The target was the tail assembly chaperone from Pseudochrobactrum.

Target sequence: MAISNIVKYESSFDYELLHPVNGTGLKIWFTLVSSASDSVKSVIRRQIDANYERQRKGKSLKASDGEVQIIDRIAACFQSWNWNGQEFRDGQGVPEFTRANILDVLSVDWIFDQVNKQVNDIENFTGS

Starting minibinder sequence: SRILTEDEEAIAIRMLNALMTMMRKLARNGLEPGEKEKAVEKQIYAVADILRKSDELREAAEQ

The predicted pose of the binder on its target:
């Protein structure tokens, strides 16, 4: 394998969500791609273009704008998930794999932190 | 400015993600606009400019 091919940014991997205090696996699995994959790059490019348009109009990029953008980027890394019959929000059933539900799950900081770390960790994208 | 390799592009993307993550933390802490927000904004555009110029050069080379 050539050195340039050690990291495969288009590959996907499965990640088990961990309990935020004791580190035990929760039996909830996310299938993720790299934040540097082509599909996520297209989101990033659209966001860069939008930011330059704001700058051209004399508008600052605020912290809230950055929050929206990073959540959109990380949400784009999700390929599928398996909740093993578990609920995200009490009484709402197993969350369907939809953009709205992905954004809701990512609104929880300890979940966002685990996913954000994983999609930026090149160890998850090495060829087998 | 130059066309980035795939690995250089991934590094720039990770830097941009870290800066945007800082913006998320600022937004969630309810911090007033200040020097930190402005400094992060400046760094976001610096990294974004590298990515955008690479794209522009790559597109021009395809013509």
């Amino acid at each position: 394998m050539a050195i340039s091919n050690i990291v495969k940014y288009e590959s996907s991997f499965d990640y088990e969500l961990l309990h935020p205090v004791n580190g035990t696996g929760l039996k909830i699995w996310f299938t993720l791609v790299s934040s540097a994959s082509d599909s996520v790059k297209s989101v990033i490019r659209r966001q860069i273009d939008a930011n330059y348009e704001r700058q051209r109009k004399g508008k600052s990029l605020k912290a809230s704008d950055g929050e929206v953008q990073i959540i959109d980027r990380i949400a784009a890394c999700f390929q599928s998930w398996n909740w093993n019959g578990q609920e995200f929000r009490d009484g709402q059933g197993v969350p369907e794999f939809t953009r709205a539900n992905i954004l809701d799950v990512l609104s929880v900081d300890w979940i966002f932190d685990q996913v954000n770390k994983q999609v930026n960790d090149i160890e998850n994208f090495t060829g087998s | 400015s130059r066309i980035l390799t795939e690995d250089e592009e991934a590094i720039a993307i990770r830097m941009l993600n870290a800066l945007m993550t800082m913006m998320r933390k600022l937004a969630r802490n309810g911090l007033e606009p200040g020097e930190k927000e402005k400094a992060v904004e400046k760094q976001i555009y610096a990294v974004a400019d590298i990515l955008r110029k690479s794209d522009e050069l790559r597109e021009a080379a395809e013509q």

All structures and binding effects described here were computed, not measured.

Round 1 combined R24H and E41R. Binder R24 had lain against target E67, I70, I71 and F112, bonding to the L106 backbone and pairing with D109, while binder E41 hydrogen-bonded to the target's L61 backbone. Predicted affinity fell sharply. Histidine still hydrogen-bonded to D109 but missed I71, and both backbone bonds disappeared, so either change could have been responsible.

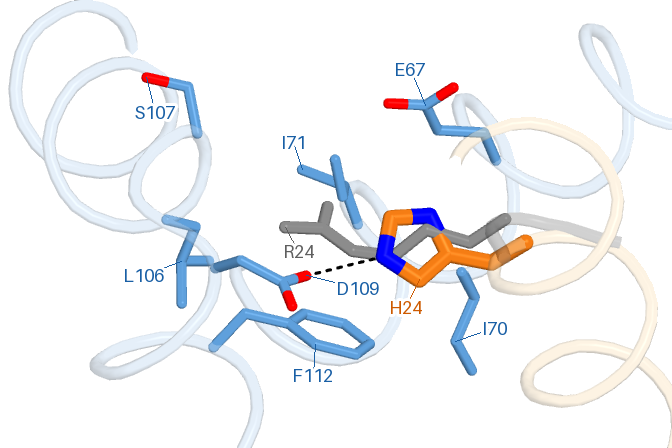
R24H near target I71, D109 and F112, with the old side chain gray, the new one orange and target residues blue. Throughout, dashed lines are the polar contacts of just the one model drawn; the text counts only contacts that most of the models share.

Round 2, again from the starting design, tried M23L, A27K, K38L and D55E. Binder M23 and A27 had flanked target A63, K38 had no lasting partner, and D55 paired with target R45. The variant was predicted to bind far worse and could not be placed reliably. Crowding by lysine near A63 was one possible cause.

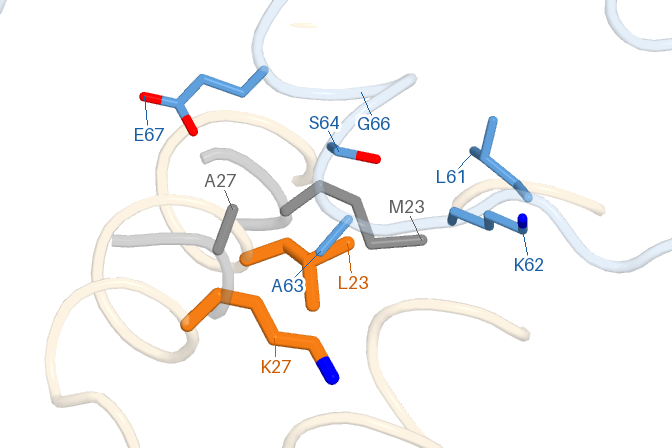
M23L and A27K beside target K62, A63, G66 and E67.

Round 3 made D7V, A27R, R28T and E41Q. The original residues had touched, respectively, target Y9; A63 and E67; E67, S107 and D109; and S60 and L61. Computed affinity dropped steeply. No dependable arrangement emerged, leaving the removal of R28's salt bridges only a suspect.

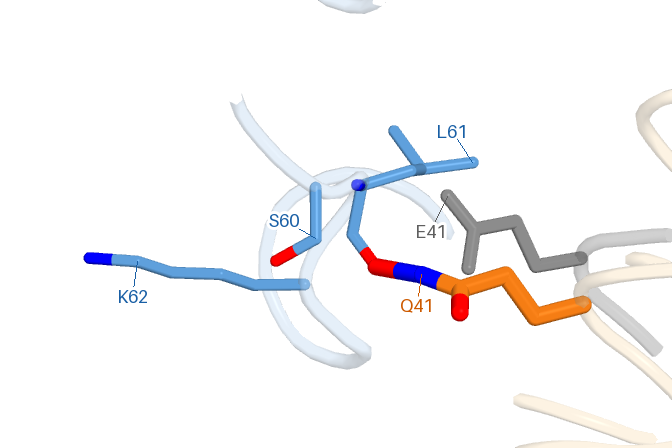
E41Q beside target S60, L61 and K62.

Round 4 introduced E37I and A48V. Binder E37 had hydrogen-bonded to the backbone of target A63, and binder A48 rested on target I48. The design was predicted to bind worse. Valine reached target N51 and Y52 as well, but isoleucine could not supply the hydrogen bond, a loss that may have outweighed the added packing.

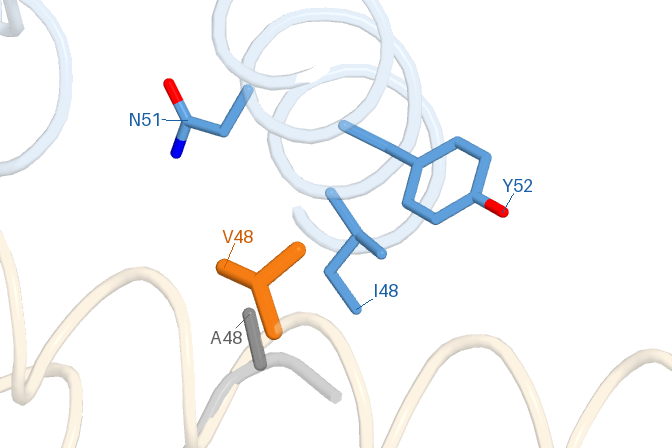
A48V among target I48, N51 and Y52.

Round 5 applied R24Y and E41S to the arginine paired with target D109 and the glutamate bonded to target L61. Predicted affinity was about the same, and the baseline stood. Tyrosine preserved the packing on target I70, I71 and F112 and hydrogen-bonded to D109, while serine kept the L61 bond. Each apparently did much of its predecessor's job.

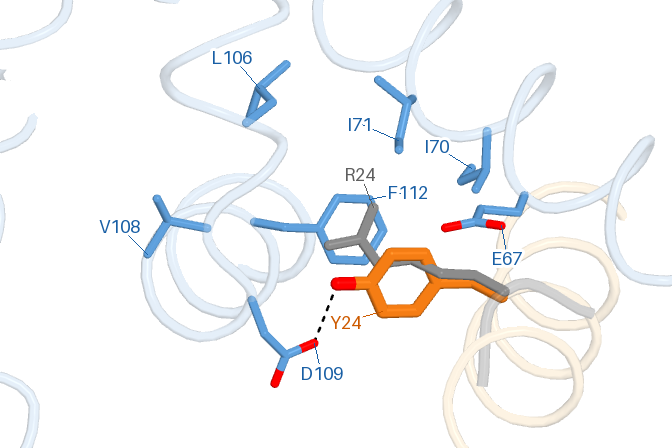
R24Y near target I70, I71, D109 and F112.

Round 6 brought R24S, L26M, E41R and A48M. Binder R24 had spanned the target's F112 patch, L26 grazed target A63, E41 held target L61, and A48 met target I48. Modelled binding was far worse. Serine touched only target E67, although R41 retained the backbone bond and M48 added packing. This suggested that position 24 needed a large side chain.

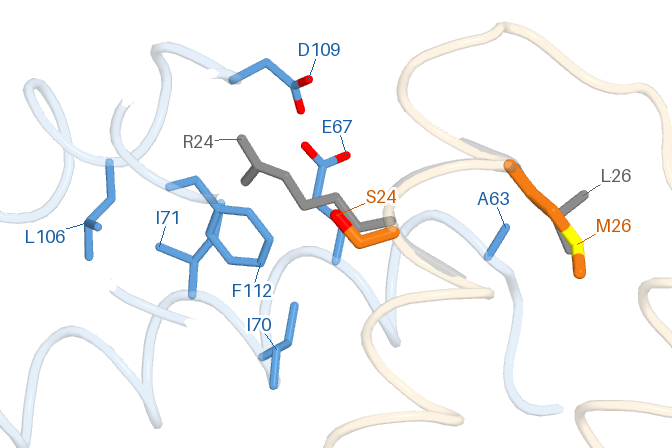
R24S and L26M near target A63, E67 and F112.

Round 7 paired M20I with Y45E. Binder M20 had nestled among target G66, Q69, I70 and R73, and binder Y45 against target N51, Y52 and Q55. Predicted affinity fell greatly, and the binding geometry became uncertain. A beta-branched residue may have fitted poorly against the target helix, or the missing aromatic ring may have mattered.

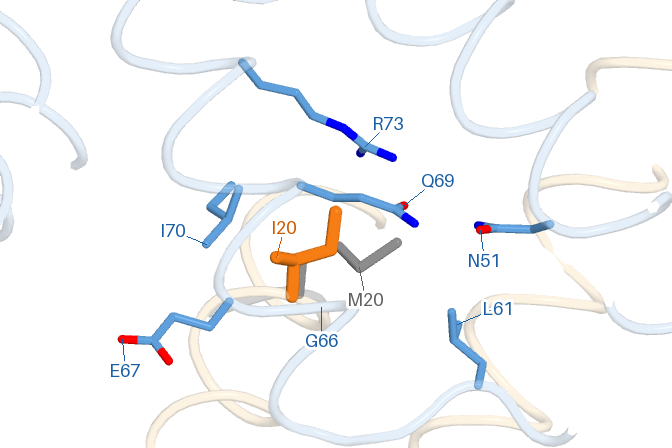
M20I, laid onto the baseline's pose, near target G66, Q69, I70 and R73.

Round 8 tested L26S and R52Y, replacing residues that had brushed target A63 and leaned on target Y52, respectively. The variant was predicted to bind worse. The new tyrosine touched target I48 and Y52, but binder E37 lost its bond to A63. As in round 4, that loss might have contributed.

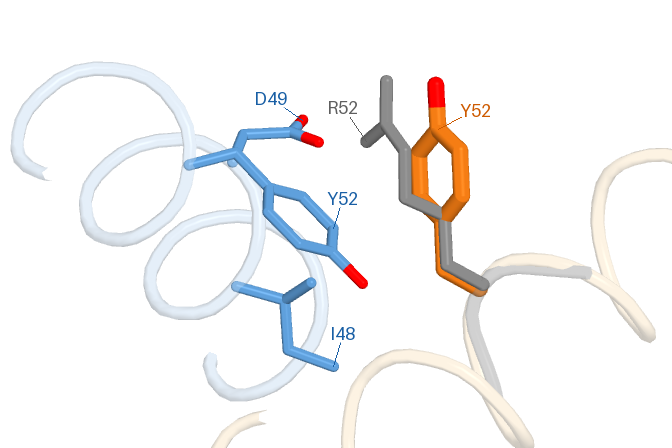
Binder R52Y beside target I48, D49 and Y52.

Round 9 comprised E9Q, T21I, R28N and E37P. Binder E9 had paired with target K41 and R45, and binder R28 with target E67 and D109. T21 and E37 had hydrogen-bonded to target N116 and A63, respectively. Predicted binding was much worse, with no trustworthy placement. Lost charge pairs and a proline within a helix were both plausible causes.

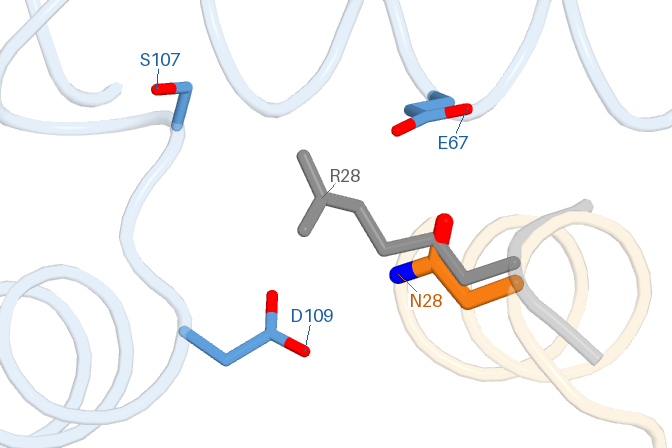
R28N near target E67, S107 and D109.

Round 10 made M20L, R24Y, E32N and A48E. Binder M20 and R24 had shared target I70, E32 sat in a loop without a steady partner, and A48 touched target I48. Predicted affinity rose, and this design became the baseline. Leucine kept methionine's neighbours, tyrosine again bonded to target D109, and N32 stayed free. Binder E48 gained a hydrogen bond to target N51 and lay within salt-bridging reach of target R73. That polar fit was a reasonable explanation, although no change was isolated.

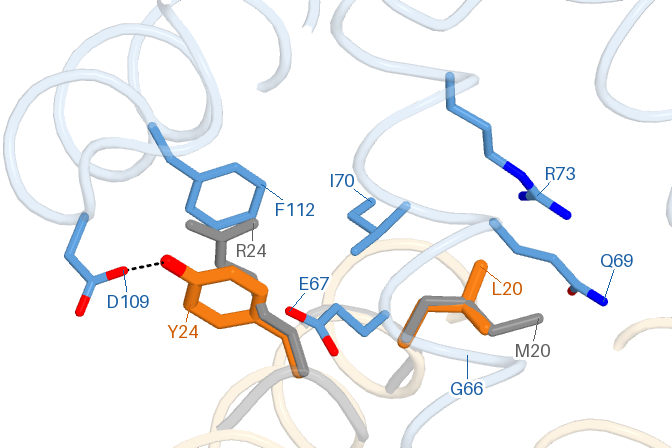
R24Y and M20L near target I70, R73, D109 and F112.

Round 11 added R14V and L16N. Binder R14 had only skimmed target N120 and I122, while L16 lay against target R73. The design was predicted to bind better, and both changes were carried forward. V14 settled on target N120 and F125, binder A10 also reached F125, and N16 hydrogen-bonded to R73. Closer nonpolar packing, a polar partner for the arginine, or both probably helped.

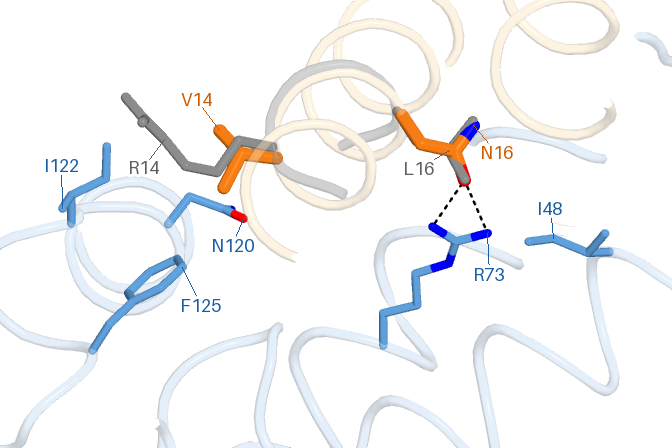
R14V and L16N near target R73, N120 and F125.

Round 12 tried I11K, at a position without steady contact, and E41S, at the bond to target L61. Predicted affinity scarcely moved, so neither was kept. Lysine reached target I122 with no evident benefit, and serine again seemed an adequate partner for the L61 backbone.

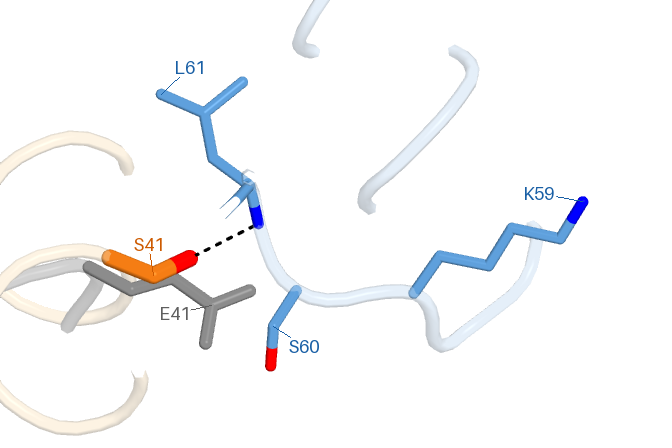
E41S beside target K59, S60 and L61.

Round 13 combined N16T, K36A, E37A and E41S. Binder N16, E37 and E41 had bonded to target R73, A63 and L61, respectively, while K36 had no regular contact. Modelled binding was essentially unchanged, and the baseline remained. Threonine and serine preserved their bonds. Alanine could not, but binder N32 now bonded to target A63 and S64, perhaps compensating.

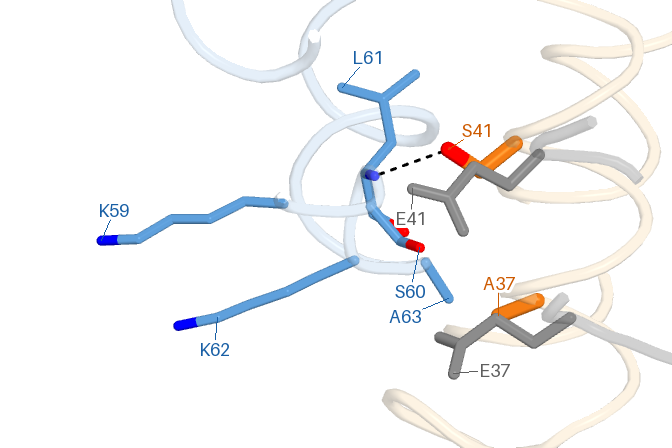
E41S and E37A along target S60, L61, K62 and A63.

Round 14 introduced E6Q, N17I, R28N and E48Y. Binder E6 had touched target Y9, and N17 hydrogen-bonded to target S35, R73 and N120. Binder R28 had paired with target E67 and D109, and E48 with target R73. Predicted affinity fell a long way. Without a reliable structure, the loss of these polar links could only be inferred as the cause.

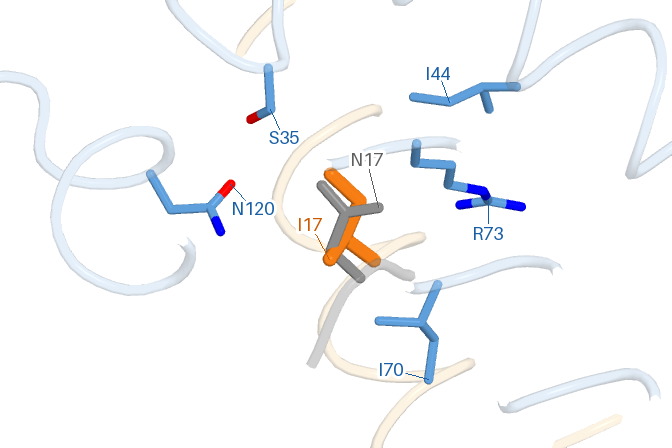
N17I among target S35, I70, R73 and N120.

Round 15 tested Y24R, Y45F, E48D and D55E, whose predecessors had engaged target D109, Q55, N51 and R45, respectively. The variant was predicted to bind about as well and was not adopted. Each replacement kept that partner, which probably explained the tolerance.

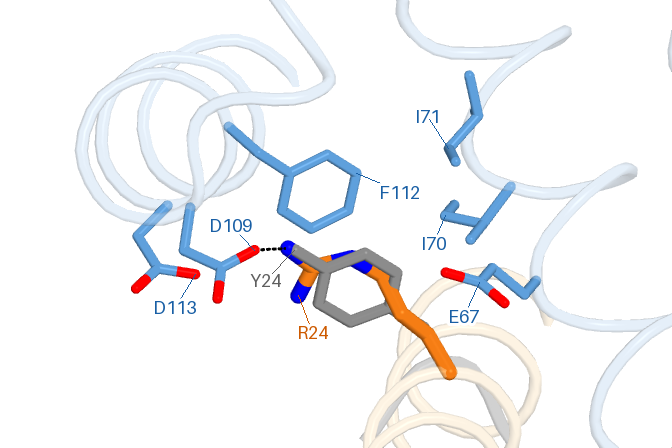
Y24R near target E67, I70, D109 and F112.

Round 16 made E6D and N17L, altering the contact with target Y9 and the hydrogen bonds to target S35, R73 and N120. The design was predicted to bind far worse. Aspartate hardly reached Y9, and leucine sat among target I70, R73, I74 and N120 without hydrogen bonding. Leaving polar groups unsatisfied was the likelier cause, consistent with round 14, although position 6 changed both times.

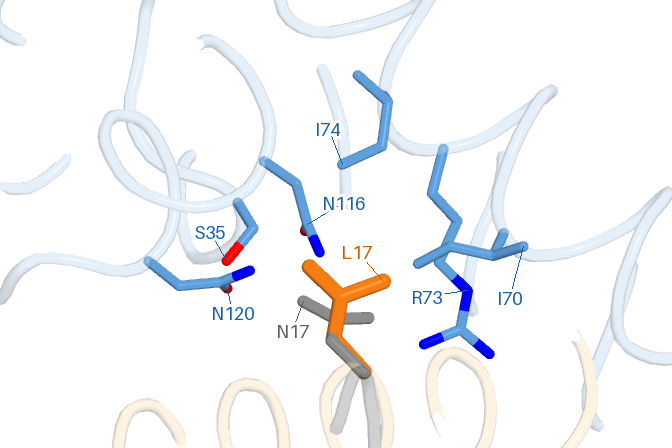
N17L among target S35, R73, I74 and N120.

The best design by prediction was that of round 11, carrying R14V, L16N, M20L, R24Y, E32N and A48E.

Final sequence: SRILTEDEEAIAIVMNNALLTMMYKLARNGLNPGEKEKAVEKQIYAVEDILRKSDELREAAEQ

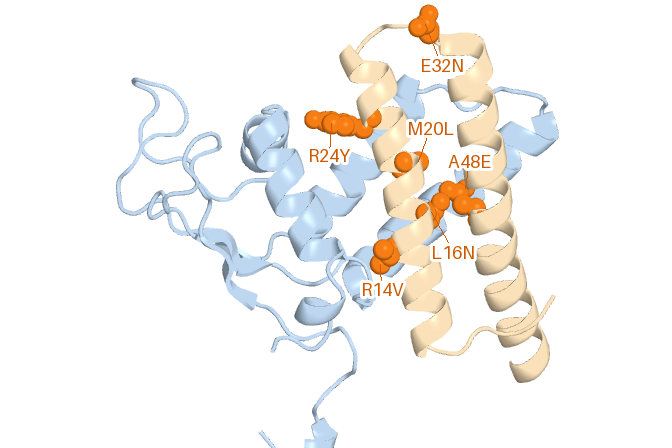
The final complex, with the target pale blue, the binder pale orange and side chains that differ from the start as orange spheres.

On the binder's first helix, the predictions favored nonpolar packing around a polar centre. Asparagine at 17 bonded to target S35, R73 and N120, flanked by I13, valine at 14 against target F125, asparagine or threonine at 16 facing target R73, and leucine or methionine at 20. Position 24 suited tyrosine or arginine, able both to cover target F112 and to bond to D109. Binder E9 and R28 supplied complementary charges at either end.

On the second helix, they favored a hydrogen-bonding partner for the target's A63 backbone, from position 37 or perhaps loop position 32, along with glutamate or serine at 41, an aromatic ring at 45, and acids at 48 and 55. The changes to avoid, each seen only in combination, included a hydrophobic residue at 17, isoleucine at 20, histidine or serine at 24, a long basic residue at 27, loss of arginine at 28, arginine at 41 and glutamate at 45.